The target was a calponin-homology (CH) domain-containing protein from Arthropoda.

Target sequence: MAHYGIQAAVTAKTLSKRSPQVEKAVVDWVYETIGEPVPEGSFEDVLRDGVALCKLINKLKPGAVDKIATGGSGYVLMENINKFIKAAQDYGVAHDQLFRTVDLYEKKNIPEVTGGIIAVARIVSGKADYTGPQLDKWVFANN

Starting minibinder sequence: NKLKKKVKKHLKNIEKAEKLYNKHAKEDVEEIIEILEELDKSDDDDEKEELKEALAKRIMAIALDATSFPKEVKEEVEKIIKLVEDWLKENFQ

Backbone model:
């Protein structure tokens, strides 16, 4: 049986717990895809300003985010995160698989952030013409 | 107290609309209600001012989230934002 409906809700509850292994795989995939070394720091620290996420979606769909702020106030950085969220929706991720800006920026729900990025990677895995890095398949089986 | 009642009314609209259900909008509005409840409990003027500042910052973040919501959900959230903004203008020192 396909795991829709009830299993999606159970998966969301399970994802409320952080997994260092999943987080590392996701960060590695993001930074490998954008062609940059992973900075030092936790999952949320290396993604907090939204820059890597905006670069990620631009790599997958050029022009998806037209301006990426590289510094500034917390609001400006949350705008980067919001631009990624909107671009991921346009790329095909259902809104309920994504996250709120504060889930990342204020660390309110890091598992939700992880899940949103995995949802992007799942779309990429289904594209026949994509030749860039793939998120490890074991991550999809557990998420 | 009046503000909290109005915000809860709009939250009920979001929760009742199966076609308009949006877990993120619900979470955003519930966090507003939490701050309003803390304001109601507080009798410390310094704490109240900190909570009002937290409320102002929260609705700015929620406004960003709302740009991603379906139109009908976004409209309800924007009504809540307006209510909170008007209340802050009357009560912020």
């Amino acid at each position: 049986m396909a795991h829709y409906g009830i299993q999606a809700a159970v998966t969301a509850k399970t994802l409320s717990k952080r997994s260092p292994q999943v987080e590392k795989a996701v960060v590695d995939w993001v930074y490998e895809t954008i062609g940059e070394p992973v900075p030092e720091g936790s999952f949320e620290d290396v993604l907090r300003d939204g820059v890597a996420l905006c670069k990620l979606i631009n790599k997958l769909k050029p022009g998806a985010v037209d301006k990426i702020a590289t510094g500034g106030s917390g609001y400006v950085l949350m705008e980067n995160i919001n631009k990624f969220i909107k671009a991921a929706q346009d790329y095909g991720v259902a809104h309920d698989q994504l996250f709120r800006t504060v889930d990342l920026y204020e660390k309110k729900n890091i598992p939700e952030v992880t899940g949103g990025i995995i949802a992007v990677a799942r779309i990429v895995s289904g594209k026949a013409d994509y030749t860039g890095p793939q998120l490890d398949k074991w991550v999809f089986a557990n998420n | 107290n009046k503000l909290k009642k109005k915000v809860k009314k709009h939250l009920k609209n979001i929760e009742k609309a199966e076609k308009l259900y949006n877990k993120h909008a619900k979470e955003d509005v519930e966090e507003i209600i939490e701050i309003l409840e803390e304001l109601d409990k507080s009798d410390d003027d310094d704490e109240k001012e900190e909570l009002k500042e937290a409320l102002a910052k929260r609705i700015m973040a929620i406004a960003l989230d709302a740009t991603s919501f379906p139109k009908e959900v976004k409209e309800e959230v924007e009504k809540i934002i307006k209510l909170v903004e008007d209340w802050l203008k009357e009560n912020f020192q």

Every structure and every effect on binding described here was computed by prediction, and none was measured.

E27D, in the binder's second helix, was expected to leave binding about as it was. E27 had rested against the target's R100 and formed a salt bridge with it, while lying close to the like-charged target residue D103. The shorter aspartate still touched R100 but lost both the bridge and the repulsion, which may have roughly cancelled. The starting design remained the parent, the best design so far and the base for the next mutant.

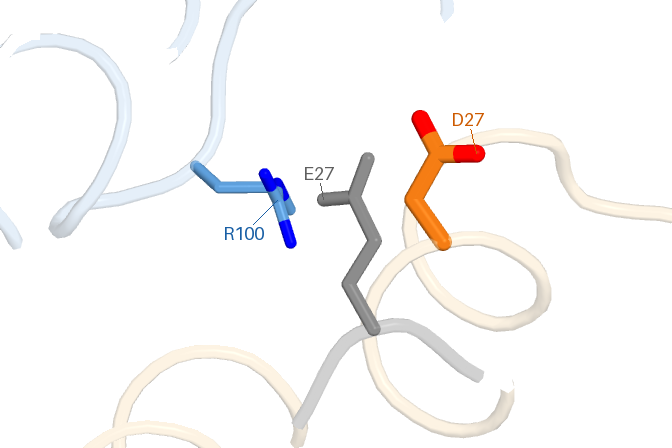
E27D beside the target's R100, with the old side chain in gray, the new one in orange and target residues in blue. Dashes in these pictures mark polar contacts in a single prediction; the text goes by what most predictions agree on, which may be fewer bonds.

As for E31I with S68D, the binder ended up with worse predicted binding. In the parent, E31 on helix 2 paired with the target's R100 and lay against K108, while S68 on helix 3 only grazed target residues K86, Q89 and H95. The mutant could not be placed reliably on the target. Removing an acid from between basic residues was a plausible cause, though S68D could have contributed.

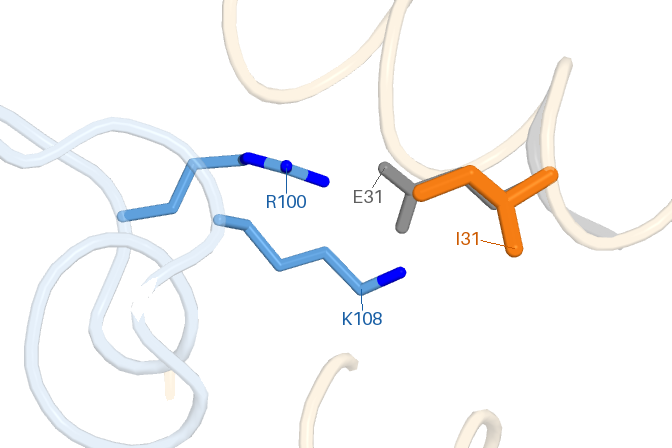
E31I near the target's R100 and K108, with the mutant laid onto the parent's pose.

Once N22L and D65T were introduced, the design became a weaker binder in the prediction. N22, on helix 2, had hardly reached the target's H95, but D65, on helix 3, had leaned on R100 and hydrogen-bonded to both the backbone and side chain of the target's T101. No dependable pose emerged. Threonine is uncharged and shorter in reach, so D65T was the likelier culprit, although it was not tested alone.

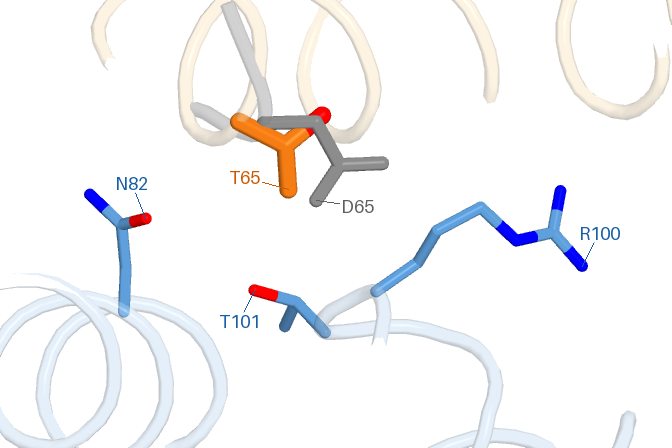
D65T with target residues N82, R100 and T101.

The binder with E31W was a weaker predicted hit than the parent, and its placement was uncertain. This substitution came alone, so the loss belonged to position 31. A bulky, neutral indole cannot replace a salt bridge to the target's R100, and it probably suited the charged surroundings poorly.

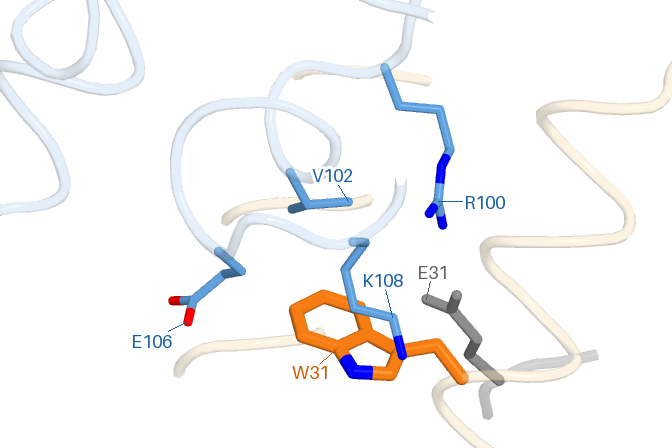
E31W with target residues R100, V102, E106 and K108.

The bottom line on D28E, R58V and D65S was poorer predicted binding. The parent's D28, on helix 2, had formed a salt bridge with the target's R100. R58, on helix 3, had paired with the target's E106 while sitting near the like-charged K108, and D65 had held T101. With all of these disturbed together and no trustworthy pose to inspect, the blame could not be divided.

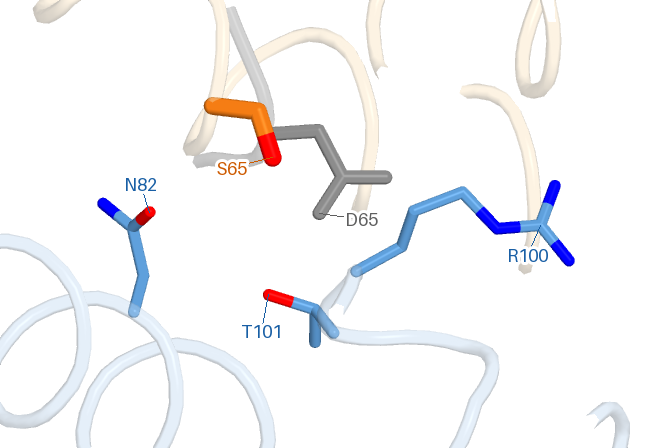
D65S with target residues N82, R100 and T101.

Engineered into the parent, E27P loosened modelled binding and left no clear pose. Since E27D had given up the salt bridge to the target's R100 at no evident cost, losing that bridge was unlikely to be the whole explanation. Proline lacks a backbone amide hydrogen and tends to kink helices, so it probably distorted the stretch of helix 2 facing R100.

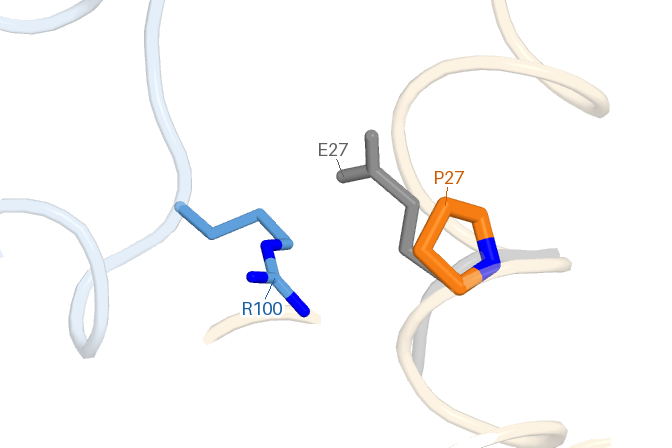
E27P beside the target's R100.

E31D was expected to improve binding. The aspartate kept the salt bridge to the target's R100 and no longer packed against K108, although later models of this design showed it pairing with that lysine too. Set beside the tryptophan result, this suggested that the position needed a negative charge, perhaps held more neatly by a short side chain. This mutant became the parent.

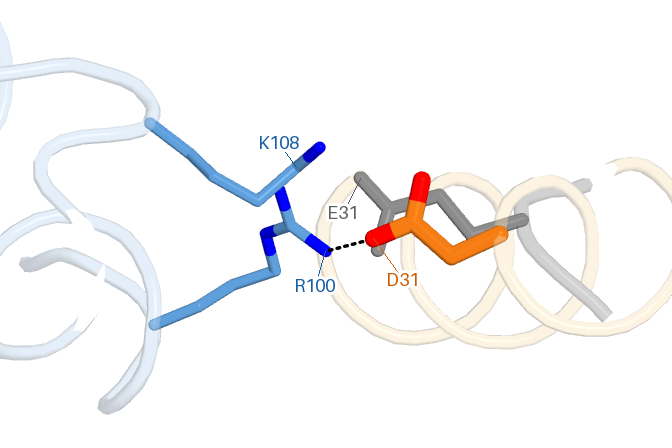
E31D with the target's R100 and K108.

As for K57I, the binder ended up binding better in the prediction. K57, on helix 3, had made no lasting contact, whereas isoleucine packed against the target's M78. Nearby, the binder's L64 gained a backbone hydrogen bond to the target's N82 and D65 settled against T101, while A61 lost touch with M78 and D65 with R100. A compact hydrocarbon was plausibly a better neighbor for methionine than a flexible, charged lysine. K57I was carried forward.

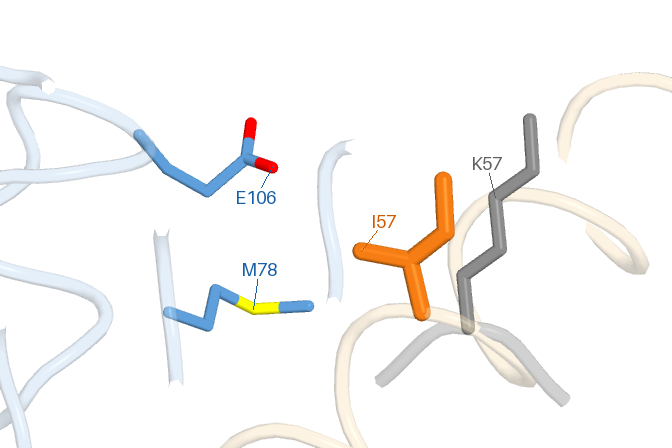
K57I with the target's M78 and E106.

Once N22L, H24W and D28E were introduced, the design became a weaker predicted binder. H24, on helix 2, had nestled against target residues H95, F99 and R100 and hydrogen-bonded to the backbone of L98. Tryptophan packed on this loop but lost the bond. L22 dropped a hydrogen bond that N22 made to H95 in this parent, and E28 touched R100 without a salt bridge. The binder's K23 also lost its bridge to the target's E112. New packing elsewhere apparently did not repay these polar losses, though no one substitution could be singled out.

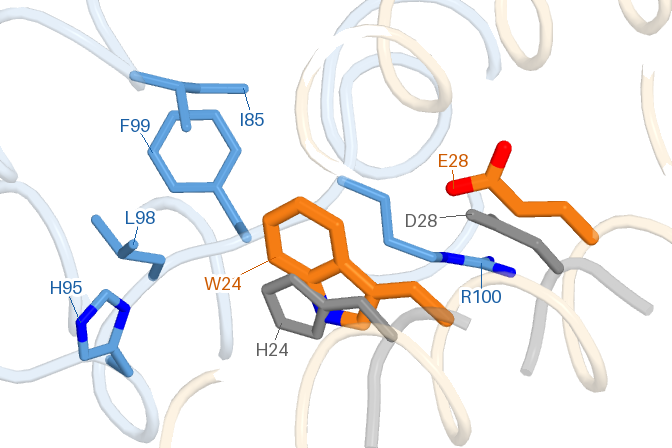
H24W and D28E with target residues I85, H95, L98, F99 and R100.

The binder with E27Q, D31Y and L64S was a far weaker predicted hit than the parent, with no credible pose. The helix 2 substitutions removed acids that paired with the target's R100 and, for D31, with K108 as well. L64 had lain among target residues Y75, M78, E79 and N82, a surface that a small, polar serine could scarcely cover. Damage to both the charged and the nonpolar parts of the interface may explain the size of the drop.

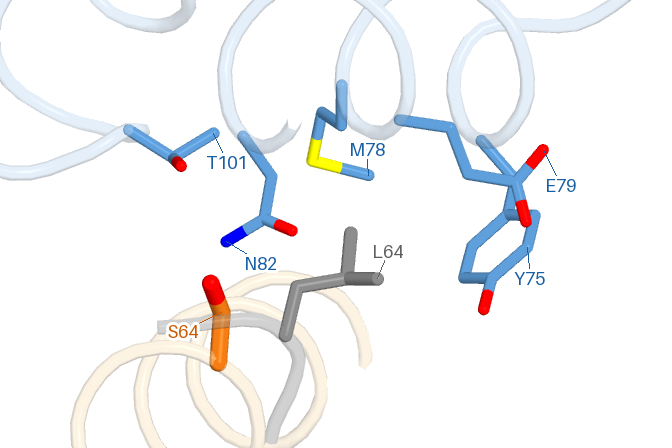
L64S with target residues Y75, M78, E79, N82 and T101, with the mutant laid onto the parent's pose.

The bottom line on H24Y was much poorer predicted binding. Yet the tyrosine kept the histidine's packing and its hydrogen bond to the backbone of the target's L98, and added bonds to the target's E112 and the backbone of D96. These contacts did not explain the result. The larger ring may have fitted the loop awkwardly, and a richer set of contacts was evidently no guarantee of a better design.

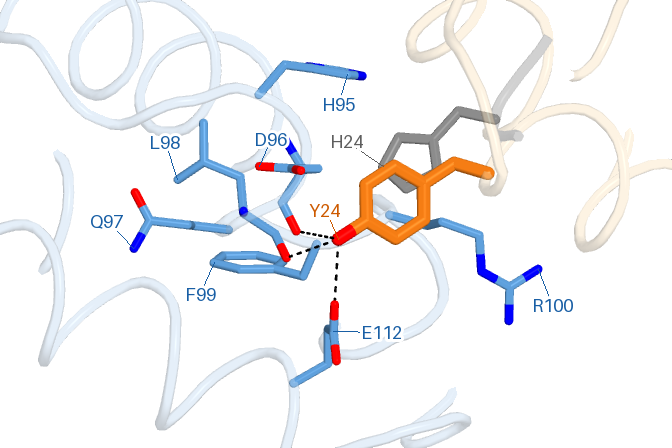
H24Y with target residues H95, D96, Q97, L98, F99, R100 and E112.

Engineered into the parent, D65G loosened predicted binding. Glycine gave up the aspartate's hydrogen bonds and packing with the target's T101 and only brushed N82, and the binder's A61 also came away from T101. Glycine can destabilize a helix, but the earlier mutants carrying threonine or serine here had also fared worse, so the simplest shared explanation was loss of the carboxylate that held T101.

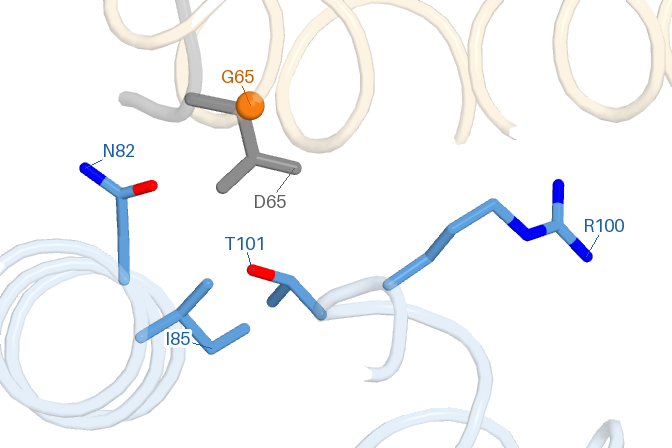
D65G with target residues N82, I85, R100 and T101.

M60V, S68V and F69N together were expected to weaken binding. On helix 3, V60 still packed on the target's Y75 and M78, and V68 gained packing on I85 and K86 and a backbone hydrogen bond to H95. In the following loop, however, N69 barely reached the target's H95, on which F69 had rested. The binder's H24 also stopped packing on H95, and its T67 lost a hydrogen bond to K86. Uncovering H95 was one possible cause, but the substitutions were not separated.

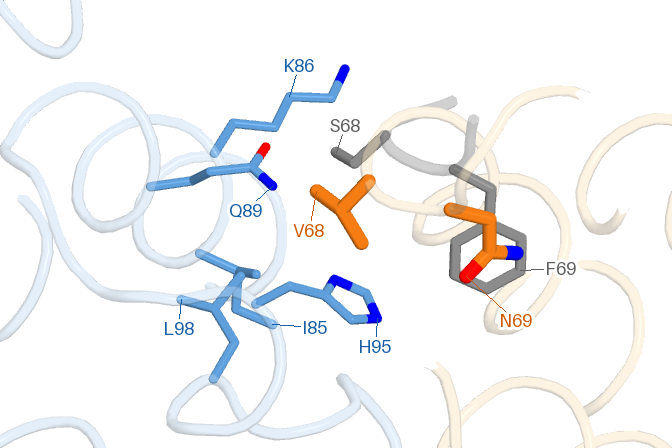
S68V and F69N with target residues I85, K86, Q89, H95 and L98.

As for H24Q, the binder ended up with worse modelled binding and sat differently on the target. Glutamine kept only the packing on the target's R100, losing H95, F99 and the hydrogen bond to the L98 backbone. The binder's K23 parted from the target's E112 and F69 from H95, while I57 gained contact with Y105 and E106. With larger rings and now a flexible amide all faring worse, histidine's particular shape and hydrogen bonding seemed to be what seated this part of the binder.

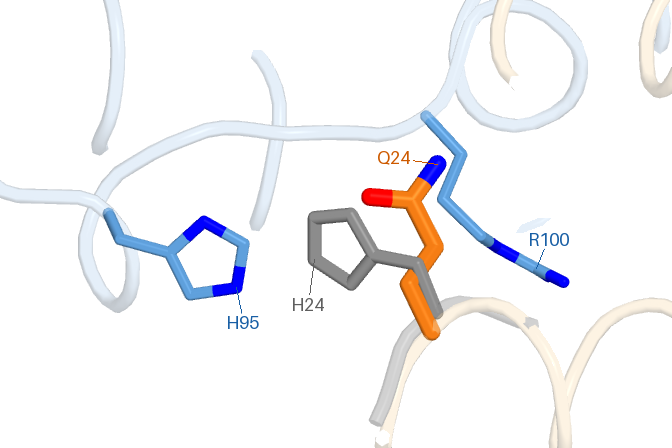
H24Q with the target's H95 and R100, with the parent laid onto the mutant's pose.

Once M60F and E78K were introduced, the design became a tighter predicted binder. F60 kept the methionine's packing on the target's Y75 and M78 and extended it to E79, although the binder's L64 lost contact with Y75. The binder's own position 78, on helix 4, had no steady contact with the target before or after. Broader coverage by the ring was the more visible explanation, but an indirect effect of the charge reversal could not be excluded. Both substitutions entered the parent.

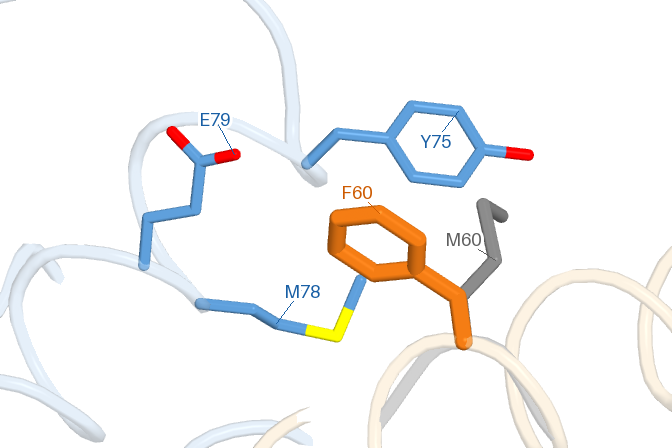
M60F with target residues Y75, M78 and E79.

The binder with Y21N and D28N was a weaker predicted hit than the parent. Y21, on helix 2, had made no stable contact in this parent, and asparagine only skimmed the target's H95. At position 28, the salt bridge to the target's R100 became a neutral hydrogen bond. Hydrogen bonds from the binder's H24 to H95 and from D65 to N82 also disappeared. Weaker attraction to the arginine was a reasonable explanation, though Y21N may have shared responsibility.

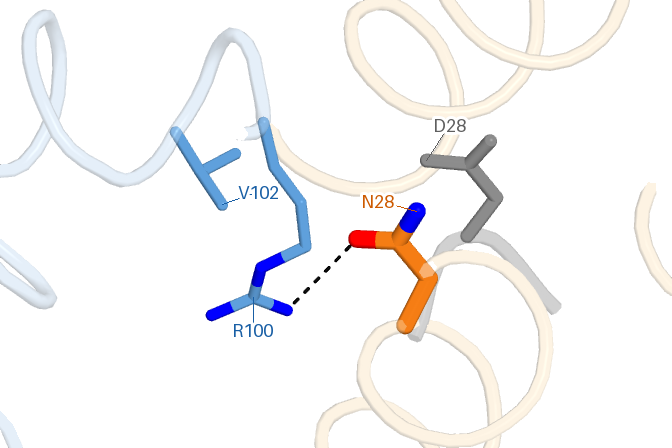
D28N with the target's R100 and V102.

The bottom line on E18S, N22Y and F60V was improved predicted binding. Position 18, in a binder loop, stayed clear of the target, and Y22 lost the asparagine's hydrogen bond to the target's H95. V60 retained Y75 and M78 but let go of E79. The gains appeared in neighboring binder residues, as L20 packed on the target's H95 and D96 and Y21 hydrogen-bonded to Q89, while D65 lost its contacts with N82 and R100. The start of helix 2 may have settled more favorably, but no substitution could take the credit alone. All three were kept.

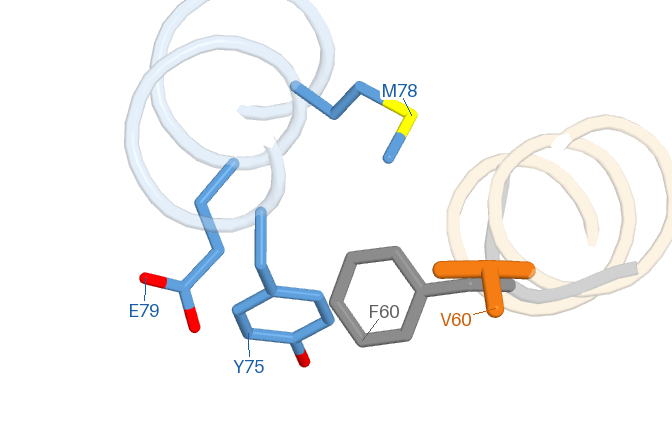
F60V with target residues Y75, M78 and E79.

Engineered into the parent, D31E and I57L roughly preserved predicted binding. Glutamate kept the salt bridge to the target's R100 but not the one to K108. Leucine still packed on the target's M78, exchanging Y105 for E106, while the binder's V60 lost contact with M78 and H24 with L98. Keeping an acid at 31 and a hydrocarbon at 57 probably preserved the essentials, although the pairing could have hidden opposing effects. The parent was unchanged.

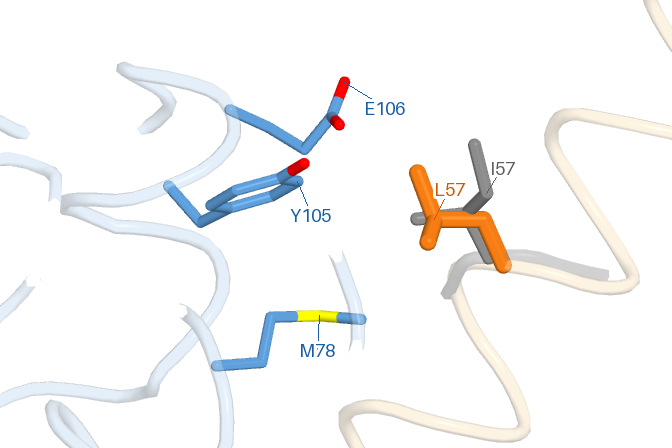
I57L with target residues M78, Y105 and E106.

H24Q, D31Q and S68F together were expected to weaken binding greatly, and no reliable pose was found. The parent's H24 had hydrogen-bonded to the target's H95 and L98 backbone, D31 had bridged to R100 and K108, and S68 had rested on K86. H24Q had already been unfavorable alone. Neutralizing position 31 and putting a large ring at 68 may have compounded the harm.

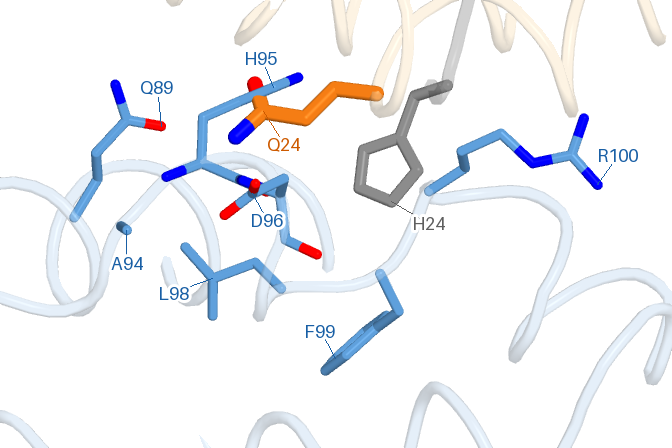
H24Q with target residues Q89, A94, H95, D96, L98, F99 and R100, with the mutant laid onto the parent's pose.

The best design overall carried E18S, N22Y, E31D, K57I, M60V and E78K relative to the start. Its predicted binding was far better than the starting design's, and its interface was modelled with confidence.

Final sequence: NKLKKKVKKHLKNIEKASKLYYKHAKEDVEDIIEILEELDKSDDDDEKEELKEALAIRIVAIALDATSFPKEVKEEVKKIIKLVEDWLKENFQ

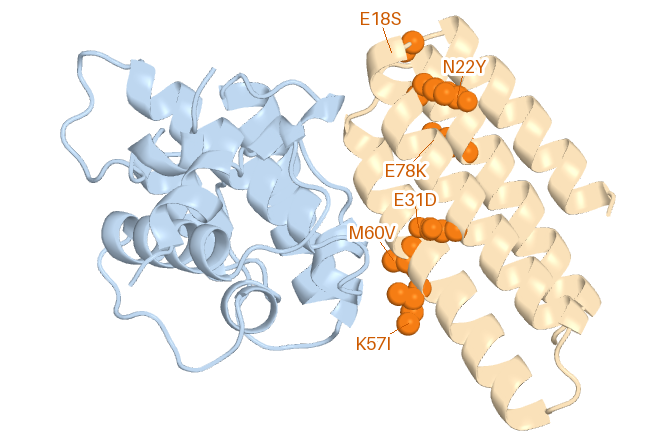
The final complex, with the target in pale blue, the binder in pale orange and the side chains that differ from the start as orange spheres.

On helix 2, the predictions favored histidine at binder position 24, fitted against the target loop from H95 to R100 and bonded to the L98 backbone. Binder residues L20, Y21 and F69 covered H95, and K23 paired with the target's E112. Farther along, they favored acids facing the target's R100 and K108, namely D28 and D31, supported by E27 and E34. Position 27 tolerated either acid, and at 31 aspartate was preferred when tested alone.

On helix 3, they favored nonpolar side chains at binder positions 57, 60 and 64 over the target's Y75 and M78. Position 60 accommodated methionine, phenylalanine or valine in successful designs, and 57 appeared to accept isoleucine or leucine. Beside this patch, they favored aspartate at 65 to hydrogen-bond with the target's T101.

The predictions argued against replacing H24, even with a residue that made more contacts, and against proline within helix 2 or removal of the carboxylate at 31 or 65. Neutralizing D28 and putting small polar residues in place of L64 or F69 also looked unfavorable, though that evidence came only from mutants with several substitutions.